# Nanobody mutations against a Brevundimonas aspartic protease

The target is a TIGR02281 family clan AA aspartic protease from Brevundimonas, possibly one domain of the full protein. Its modelled binding site spans a helical stretch, neighbouring strands and loops, with a mixture of hydrophobic and charged side chains.

Target sequence: MSGSVSGSAVLAAAVGTSLLAAWGFGALSDKSAQAAAQPVPVVRNSEAATPIQRGPDGHYWARARIGDQPIALLVDTGAAAVVLRPADARVLGLNPETLDYSQSIRTASGMAQAASITLSHVTVAGVEVRDVAALVVQADLPHSLLGMSFLGRLSGFEATPEGLVLKP

The binder is a 119-residue nanobody (VHH).

Starting design: QVKLQESGGGLVQPGGSLRLSCASSVPLSRIFVMGWYRQAPGKQRELVAGIHGFGSTNYADSVKGRFTISRDDAKNTVFLQMNSLTTEDTAVYYCNAELLEDIDGGDYWGQGTQVTVSS

The two are predicted to dock like this:
Amino acid sequence: MSGSVSGSAVLAAAVGTSLLAAWGFGALSDKSAQAAAQPVPVVRNSEAATPIQRGPDGHYWARARIGDQPIALLVDTGAAAVVLRPADARVLGLNPETLDYSQSIRTASGMAQAASITLSHVTVAGVEVRDVAALVVQADLPHSLLGMSFLGRLSGFEATPEGLVLKP
Amino acid sequence: QVKLQESGGGLVQPGGSLRLSCASSVPLSRIFVMGWYRQAPGKQRELVAGIHGFGSTNYADSVKGRFTISRDDAKNTVFLQMNSLTTEDTAVYYCNAELLEDIDGGDYWGQGTQVTVSS
């Protein structure tokens, strides 16, 4: 009968950071409260329609994976499509100087010319949509937009106290 | 590996000013949002100010009009200018950043810098 006893005191667990994964702009203030709670963060693709946090500026800012590249987008239900500024198009491997700018669109700073493209995969907050229509604008925009060519492909989206929830 | 390093803390009299810096080991173009948090003894860590990769800023109500967050992309640094300090501003101040590529969350914290407002 061997009854071996492991006698070493286990080292104190490293104090983890106080943050939970999975929040956008509004999560800055939420980090304070959740640091005190220290729950185990579990973010899984099948479980996490992670809410997009509303920033104190009143806007929803999302991180999208487009192909292999992360792109920051302003959620904008008034935009008919995903709209990419030239800098973000370059990150995606496009050459904005060679695109066909045959469309006009209204922007906050006036009318701009745009080139139509298709994004094969766009993932936001754990929700993937394929073959997303997008426009690359021939103008210096301060940010790219997540518009209805993505949002309209969803079964819905809902503003809640936890943020904007995307429903595949 | 992302490293954030705070500096600029110290002892200051009420009504005084300090400027905190948070140097990032990665270009600010990779940052989705950066923020300053503070934790006073016996209190929860609270948001002070945030700045998004696009330059949009936000502030806690307790610091609006007194504190200003800014960024210098050439130096990979975010600043917190703190004016009209009171003893209630005494805390350890932490820099926090979320990267664009960490889409499912995750963030990075600096080690903190002490700010003490005392006569």
């Amino acid at each position: 009968m061997s009854g071996s006893v492991s006698g070493s005191a286990v080292l104190a667990a490293a104090v983890g950071t106080s943050l939970l994964a999975a929040w956008g702009f509004g999560a800055l203030s939420d980090k304070s409260a959740q640091a005190a709670a220290q729950p185990v963060p579990v973010v899984r693709n099948s479980e996490a329609a992670t809410p997009i946090q509303r920033g104190p500026d009143g806007h929803y800012w999302a991180r999208a994976r487009i192909g292999d590249q992360p792109i920051a987008l302003l959620v904008d239900t008034g935009a008919a499509a995903v709209v990419l500024r030239p800098a973000d198009a370059r990150v995606l491997g496009l050459n904005p100087e060679t695109l066909d700018y045959s469309q006009s669109i209204r922007t906050a700073s006036g009318m701009a010319q745009a080139a139509s493209i298709t994004l094969s995969h766009v993932t936001v907050a754990g929700v993937e949509v394929r073959d997303v229509a997008a426009l690359v604008v021939q103008a210096d925009l301060p940010h790219s937009l997540l518009g209805m060519s993505f949002l309209g492909r969803l079964s819905g989206f809902e503003a809640t106290p936890e943020g904007l929830v995307l429903k595949p | 590996q992302v490293k954030l390093q705070e500096s600029g803390g110290g002892l200051v009299q009420p009504g005084g000013s300090l400027r905190l810096s948070c140097a990032s080991s990665v270009p600010l173009s990779r940052i989705f949002v950066m923020g300053w948090y503070r934790q006073a003894p016996g209190k929860q860590r609270e948001l002070v100010a945030g700045i998004h990769g696009f330059g949009s800023t936000n502030y806690a109500d307790s610091v609006k009009g007194r504190f200003t967050i800014s960024r210098d992309d050439a130096k990979n640094t975010v600043f917190l200018q703190m004016n009209s300090l009171t003893t209630e501003d005494t805390a350890v101040y932490y820099c926090n950043a979320e990267l664009l590529e960490d889409i499912d969350g995750g963030d990075y914290w600096g080690q903190g810098t002490q700010v003490t407002v005392s006569s």

All structures and binding effects described here are computed rather than measured. Numbering is sequential along each chain, with no antibody scheme applied, and residues belong to the binder unless marked as the target's. Each design is compared with the working design, the best one so far.

## D102I

Asp102 in CDR3 makes a backbone hydrogen bond with target Arg63. With isoleucine there, predicted binding is much weaker, and no reliable pose emerges. A backbone bond needs no particular side chain, so the cost may lie in how this version of the loop folds.

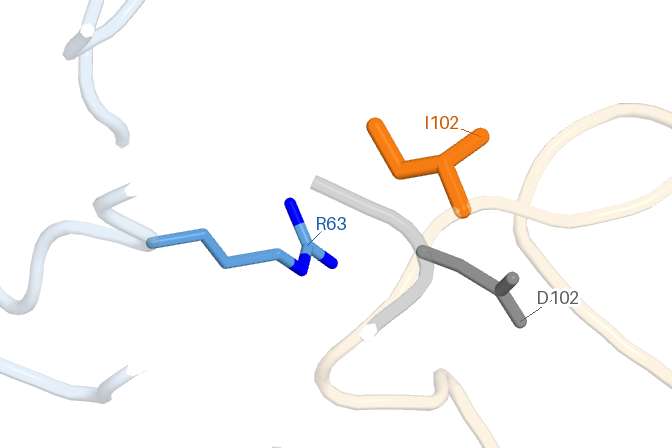
D102I beside target Arg63, with the old side chain gray, the new one orange and target residues blue. In every panel, a dashed line is a polar contact in that particular model; the text follows the consensus of the predictions, so the two can differ.

## F54L/L100P

Phe54 in CDR2 rests against target Trp61, Ala72 and His143, while Leu100 in CDR3 touches target Arg63, Pro70 and Ala72. The modelled interaction gets far weaker, and its geometry is uncertain. Losing the aromatic ring or constraining the backbone at 100 could each be responsible.

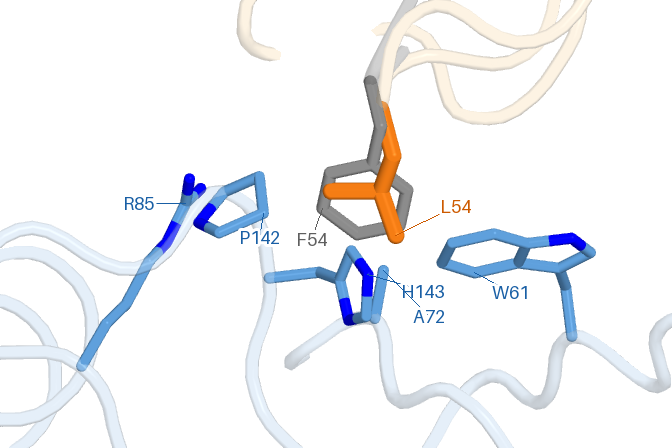
F54L near target Trp61, Ala72 and His143, with the variant laid onto the earlier pose.

## F32L/D102E

Phe32 in CDR1 lies across target Trp61, Ala62, Arg63 and Ala72, and Asp102 has its backbone bond with target Arg63. This design is far inferior by the score and cannot be placed confidently. Leucine may cover the patch poorly, though the longer acid at 102 could also matter.

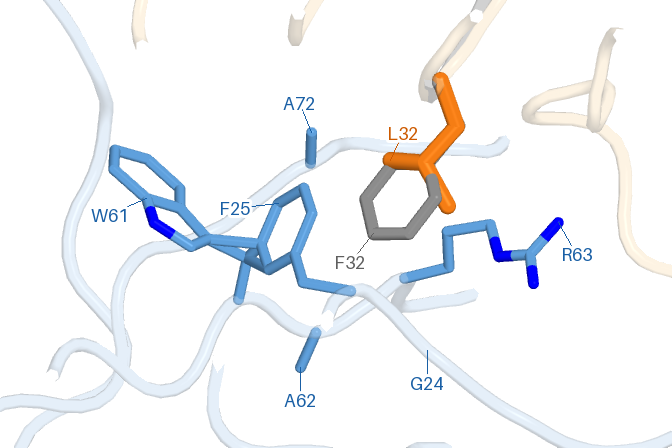
F32L near target Trp61, Ala62, Arg63 and Ala72, with the variant laid onto the earlier pose.

## H52F/D102S

His52 in CDR2 contacts target Phe25, and Asp102 bonds with target Arg63. The pair is predicted to bind more weakly, with no dependable pose. Asp102 has been replaced in other weaker designs, which makes it a suspect, but neither mutation is isolated here.

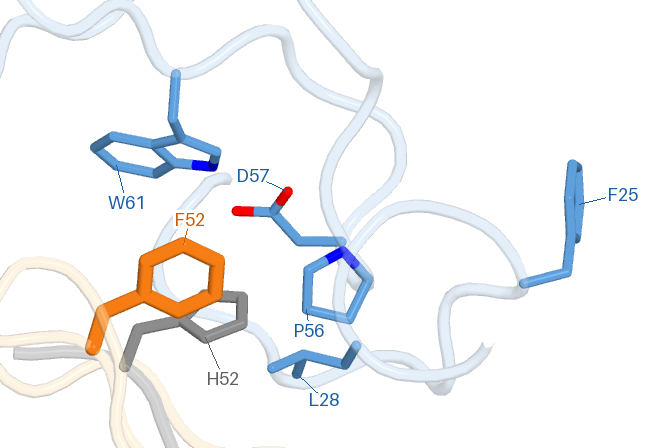
H52F near target Phe25, Leu28 and Pro56.

## F32W

Phe32 sits on the patch formed by target Trp61, Ala62, Arg63 and Ala72. The modelled interaction gets stronger, and this becomes the working design. Tryptophan keeps the same partners, while Ile103 gains a contact with target Arg63. The larger ring probably covers the patch more fully.

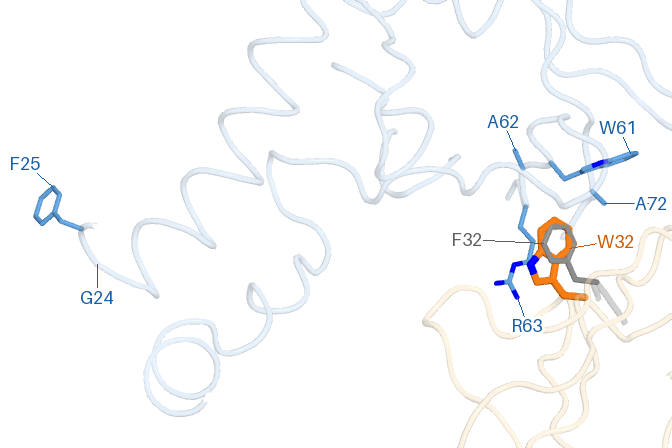
F32W against target Trp61, Ala62, Arg63 and Ala72.

## W32Q/E98Q/E101L

Trp32 covers the patch around target Trp61. In CDR3, Glu98 forms a salt bridge with target Arg63, and Glu101 grazes target Arg65 and Pro70. Predicted binding is much weaker, and the pose is unresolved. Removing a large ring and two negative charges plausibly suits this arginine-bearing surface badly.

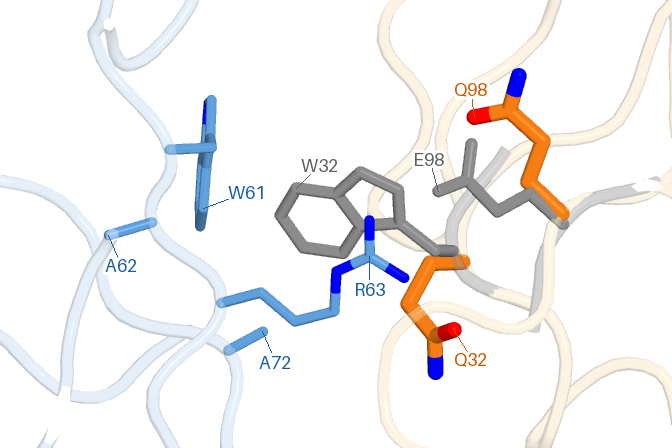
W32Q and E98Q near target Trp61 and Arg63, with the variant laid onto the earlier pose.

## S56G/L100K

Ser56 in CDR2 touches target Pro56 and Asp57, while Leu100 lies against target Arg63, Pro70 and Ala72. By the score the result is far inferior, with no trustworthy pose. Lysine may be repelled by target Arg63, and glycine may loosen CDR2.

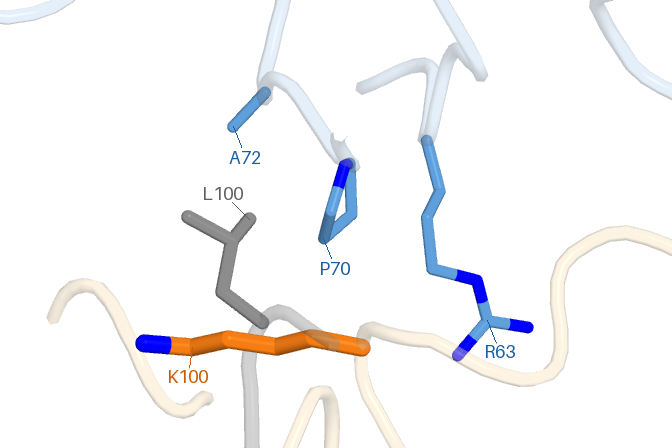
L100K near target Arg63, Pro70 and Ala72.

## W32F/F54D

Trp32 and Phe54 both lean on target Trp61. The design is predicted to bind far more weakly and finds no convincing placement. The return to Phe32 gives up an earlier gain, and aspartate at 54 probably adds the cost of putting charge against an aromatic surface.

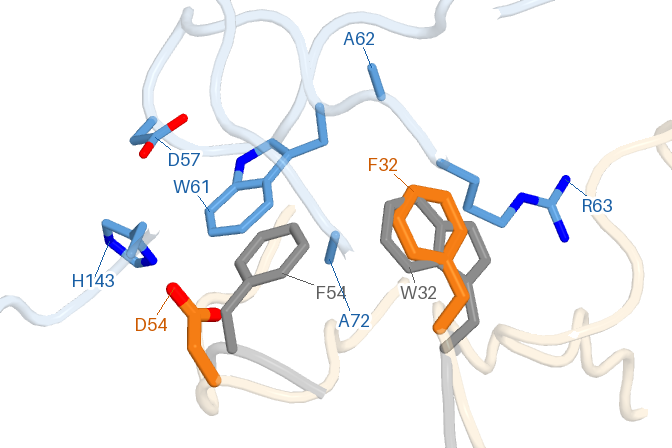
W32F and F54D near target Asp57, Trp61 and Arg63.

## H52F/F54Y

In the working design, His52 touches target Pro56 and Phe54 touches target Trp61. Predicted binding is stronger, so both mutations are carried forward.

The new rings keep those partners. Glu101 gains a backbone hydrogen bond with target Arg65 and packs against target Pro70, while Trp32 loses target Ala62 and Ile103 loosens from target Arg63. A small reseating may explain the gain, which cannot be assigned to either mutation alone. The earlier setback with H52F may reflect its pairing with D102S or its different background.

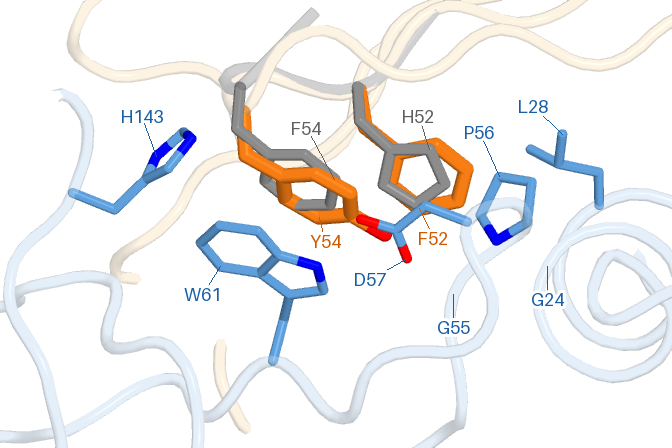
H52F and F54Y near target Leu28, Pro56 and Trp61, with the old binder laid onto the new pose.

## W32Y/I103T/D107Y

Trp32 contacts target Trp61 and Arg63. In CDR3, Ile103 brushes target Arg63 and Arg65, and Asp107 pairs with target Lys31. The modelled interaction gets much weaker, leaving the pose in doubt. The smaller ring at 32 and the loss of the acid at 107 are both plausible causes.

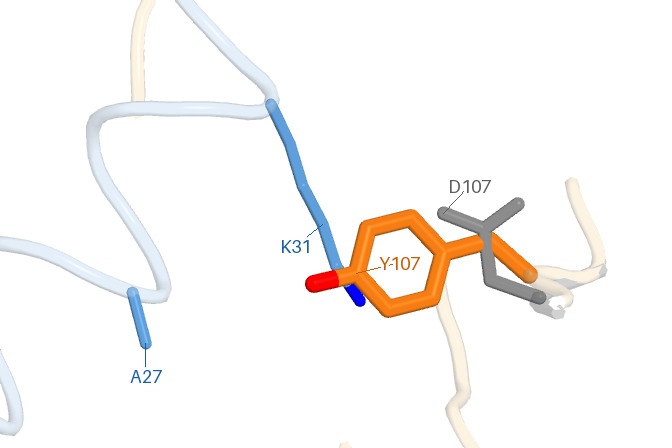
D107Y near target Ala27 and Lys31, with the variant laid onto the earlier pose.

## W32M/E98Y

Trp32 rests on target Trp61 and Arg63, and Glu98 forms salt bridges with target Lys31 and Arg63. Much weaker binding is predicted, without a reliable pose. Methionine lacks a broad flat face and tyrosine lacks the charge, so target Arg63 may lose both kinds of partner.

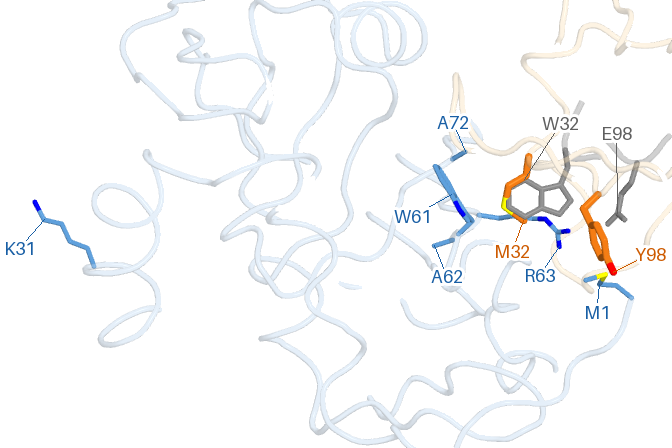
W32M and E98Y near target Lys31, Trp61 and Arg63.

## S56R

Ser56 sits against target Pro56 and hydrogen-bonds to target Asp57. The arginine design is far inferior by the score. It does form a salt bridge with target Asp57, and framework Leu47 reaches target Phe25, but Glu101 loses its backbone bond with target Arg65. These contacts do not readily explain so large a drop; the long side chain may disturb the overall fit.

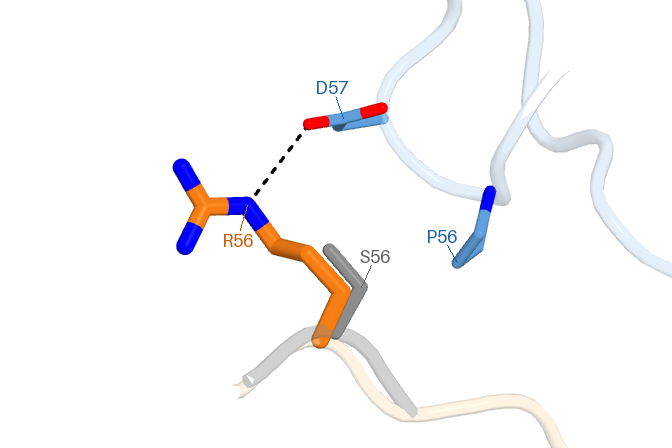
S56R beside target Pro56 and Asp57.

## W32F/E98Q/D104G

Trp32 contacts target Trp61 and Arg63, Glu98 pairs with target Lys31 and Arg63, and Asp104 in CDR3 has no consistent partner. Predicted binding is far weaker, and no pose is well supported. Shrinking the ring and neutralising Glu98 are the likelier causes, although glycine could also unsettle the loop.

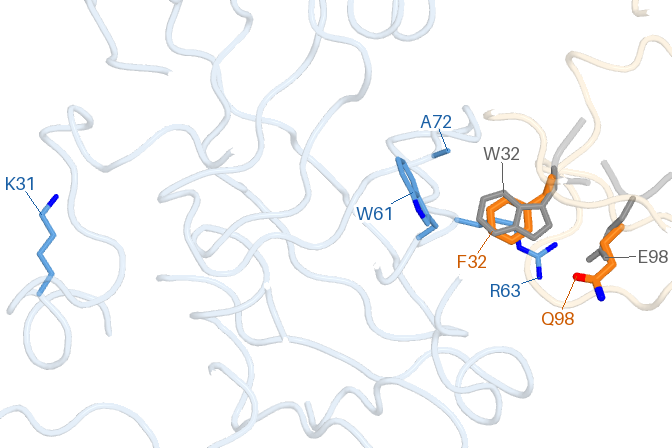
W32F and E98Q near target Lys31, Trp61 and Arg63.

## L99P/E101D/D102I

Within CDR3, Leu99 and Asp102 make backbone hydrogen bonds with target Arg63. Glu101 makes one with target Arg65 and touches target Pro70. This combination is predicted to bind more tightly and becomes the working design.

Pro99 keeps the backbone bond, Asp101 forms a salt bridge with target Arg65 while staying against target Pro70, and Ile102 packs against target Arg63. Leu100 trades its packing on that arginine for a backbone bond, and Leu47 gains target Phe25. Proline may set a loop shape that positions the shorter acid well. D102I alone was strongly disfavoured in the starting design, so its effect appears to depend on the surrounding sequence.

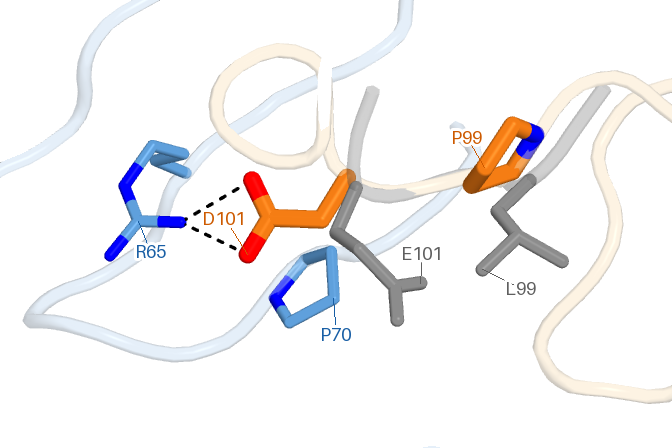
E101D and L99P near target Arg65 and Pro70.

## Y54F/D101E

Tyr54 lies on target Trp61, while Asp101 pairs with target Arg65 and touches target Pro70. Reverting both makes the modelled interaction much weaker.

Phe54 and Glu101 keep the packing, but the salt bridge disappears and Ile103 loses target Arg65. New contacts, Trp32 with target Ala72 and framework Tyr37 with target Leu28, do not compensate. The acid's length probably matters, though the missing hydroxyl at 54 may contribute.

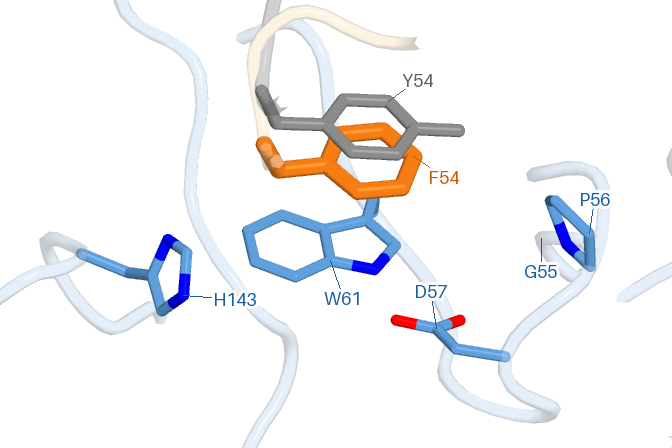
Y54F near target Pro56, Asp57, Trp61 and His143.

## F52V

Phe52 packs against target Leu28 and Pro56. With valine, the design is predicted to bind far more weakly. Val52 has no lasting contact and the pose shifts: Ser56 leaves target Pro56, Trp32 reaches target Ala72, and Ile102 meets target Glu47. Valine seems too short to span the gap between the target's helix and loop.

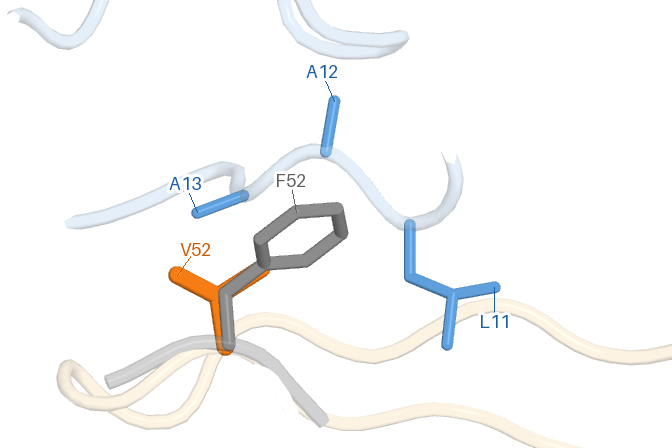
F52V with target Leu11, Ala12 and Ala13, and the old binder laid onto the new pose.

## D101V/I102W

Asp101 pairs with target Arg65 beside target Pro70, and Ile102 rests on target Arg63. Predicted binding is much weaker, with no credible pose. Valine cannot make the salt bridge, and tryptophan may crowd the loop.

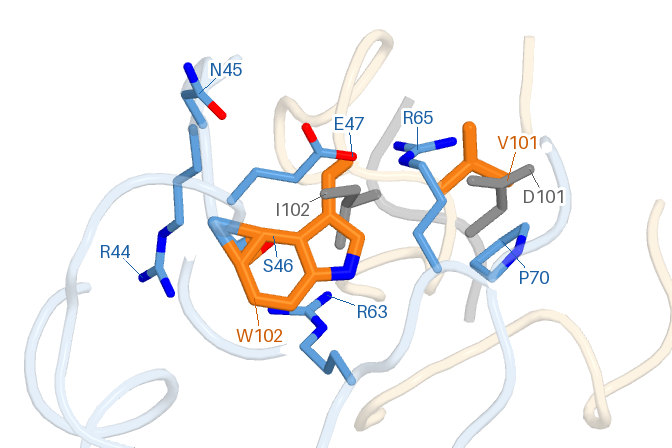
D101V and I102W near target Arg63, Arg65 and Pro70.

## What this target wants from a binder

The best design carries F32W/H52F/F54Y/L99P/E101D/D102I. It is predicted to bind far more tightly than the starting design, with a confidently modelled interface.

Final design: QVKLQESGGGLVQPGGSLRLSCASSVPLSRIWVMGWYRQAPGKQRELVAGIFGYGSTNYADSVKGRFTISRDDAKNTVFLQMNSLTTEDTAVYYCNAEPLDIIDGGDYWGQGTQVTVSS

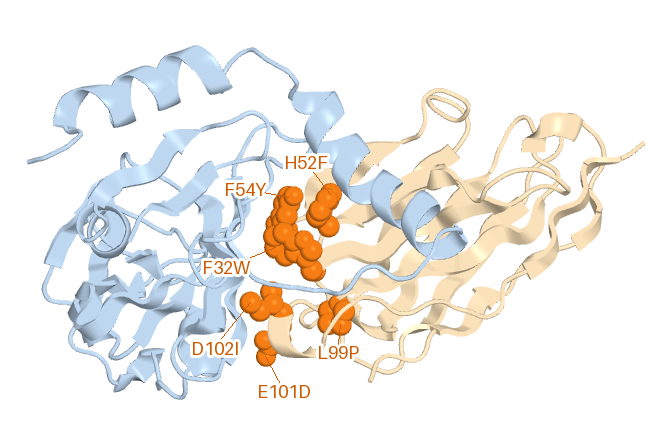
The final complex, with the target pale blue, the binder pale orange and side chains that differ from the start as orange spheres.

The predictions favour aromatic side chains in CDR1 and CDR2: tryptophan at 32 against target Trp61 and Arg63, phenylalanine at 52 between target Leu28 and Pro56, and tyrosine at 54 on target Trp61. Single mutations support the first two, whereas Tyr54 is tested only in combinations. Beside target Asp57, small polar Ser56 is preferred to arginine.

In CDR3, they favour acids facing the target's basic residues, with Glu98 toward target Lys31 and Arg63 and Asp101 toward target Arg65. Pro99 and Leu100 supply backbone bonds with target Arg63, and Leu100, Ile102 and Ile103 add hydrophobic packing. Pro99, Asp101 and Ile102 are best kept as a set. Framework Tyr37 and Leu47 also contact the target's helical stretch, but neither is varied here.

The predictions argue against shrinking the rings at 32 and 52 or transplanting Ile102 alone. Combinations that remove the acid at 98 or 101, put charge at 54, or place proline or lysine at 100 also fare poorly. As S56R shows, a new salt bridge does not guarantee stronger predicted binding.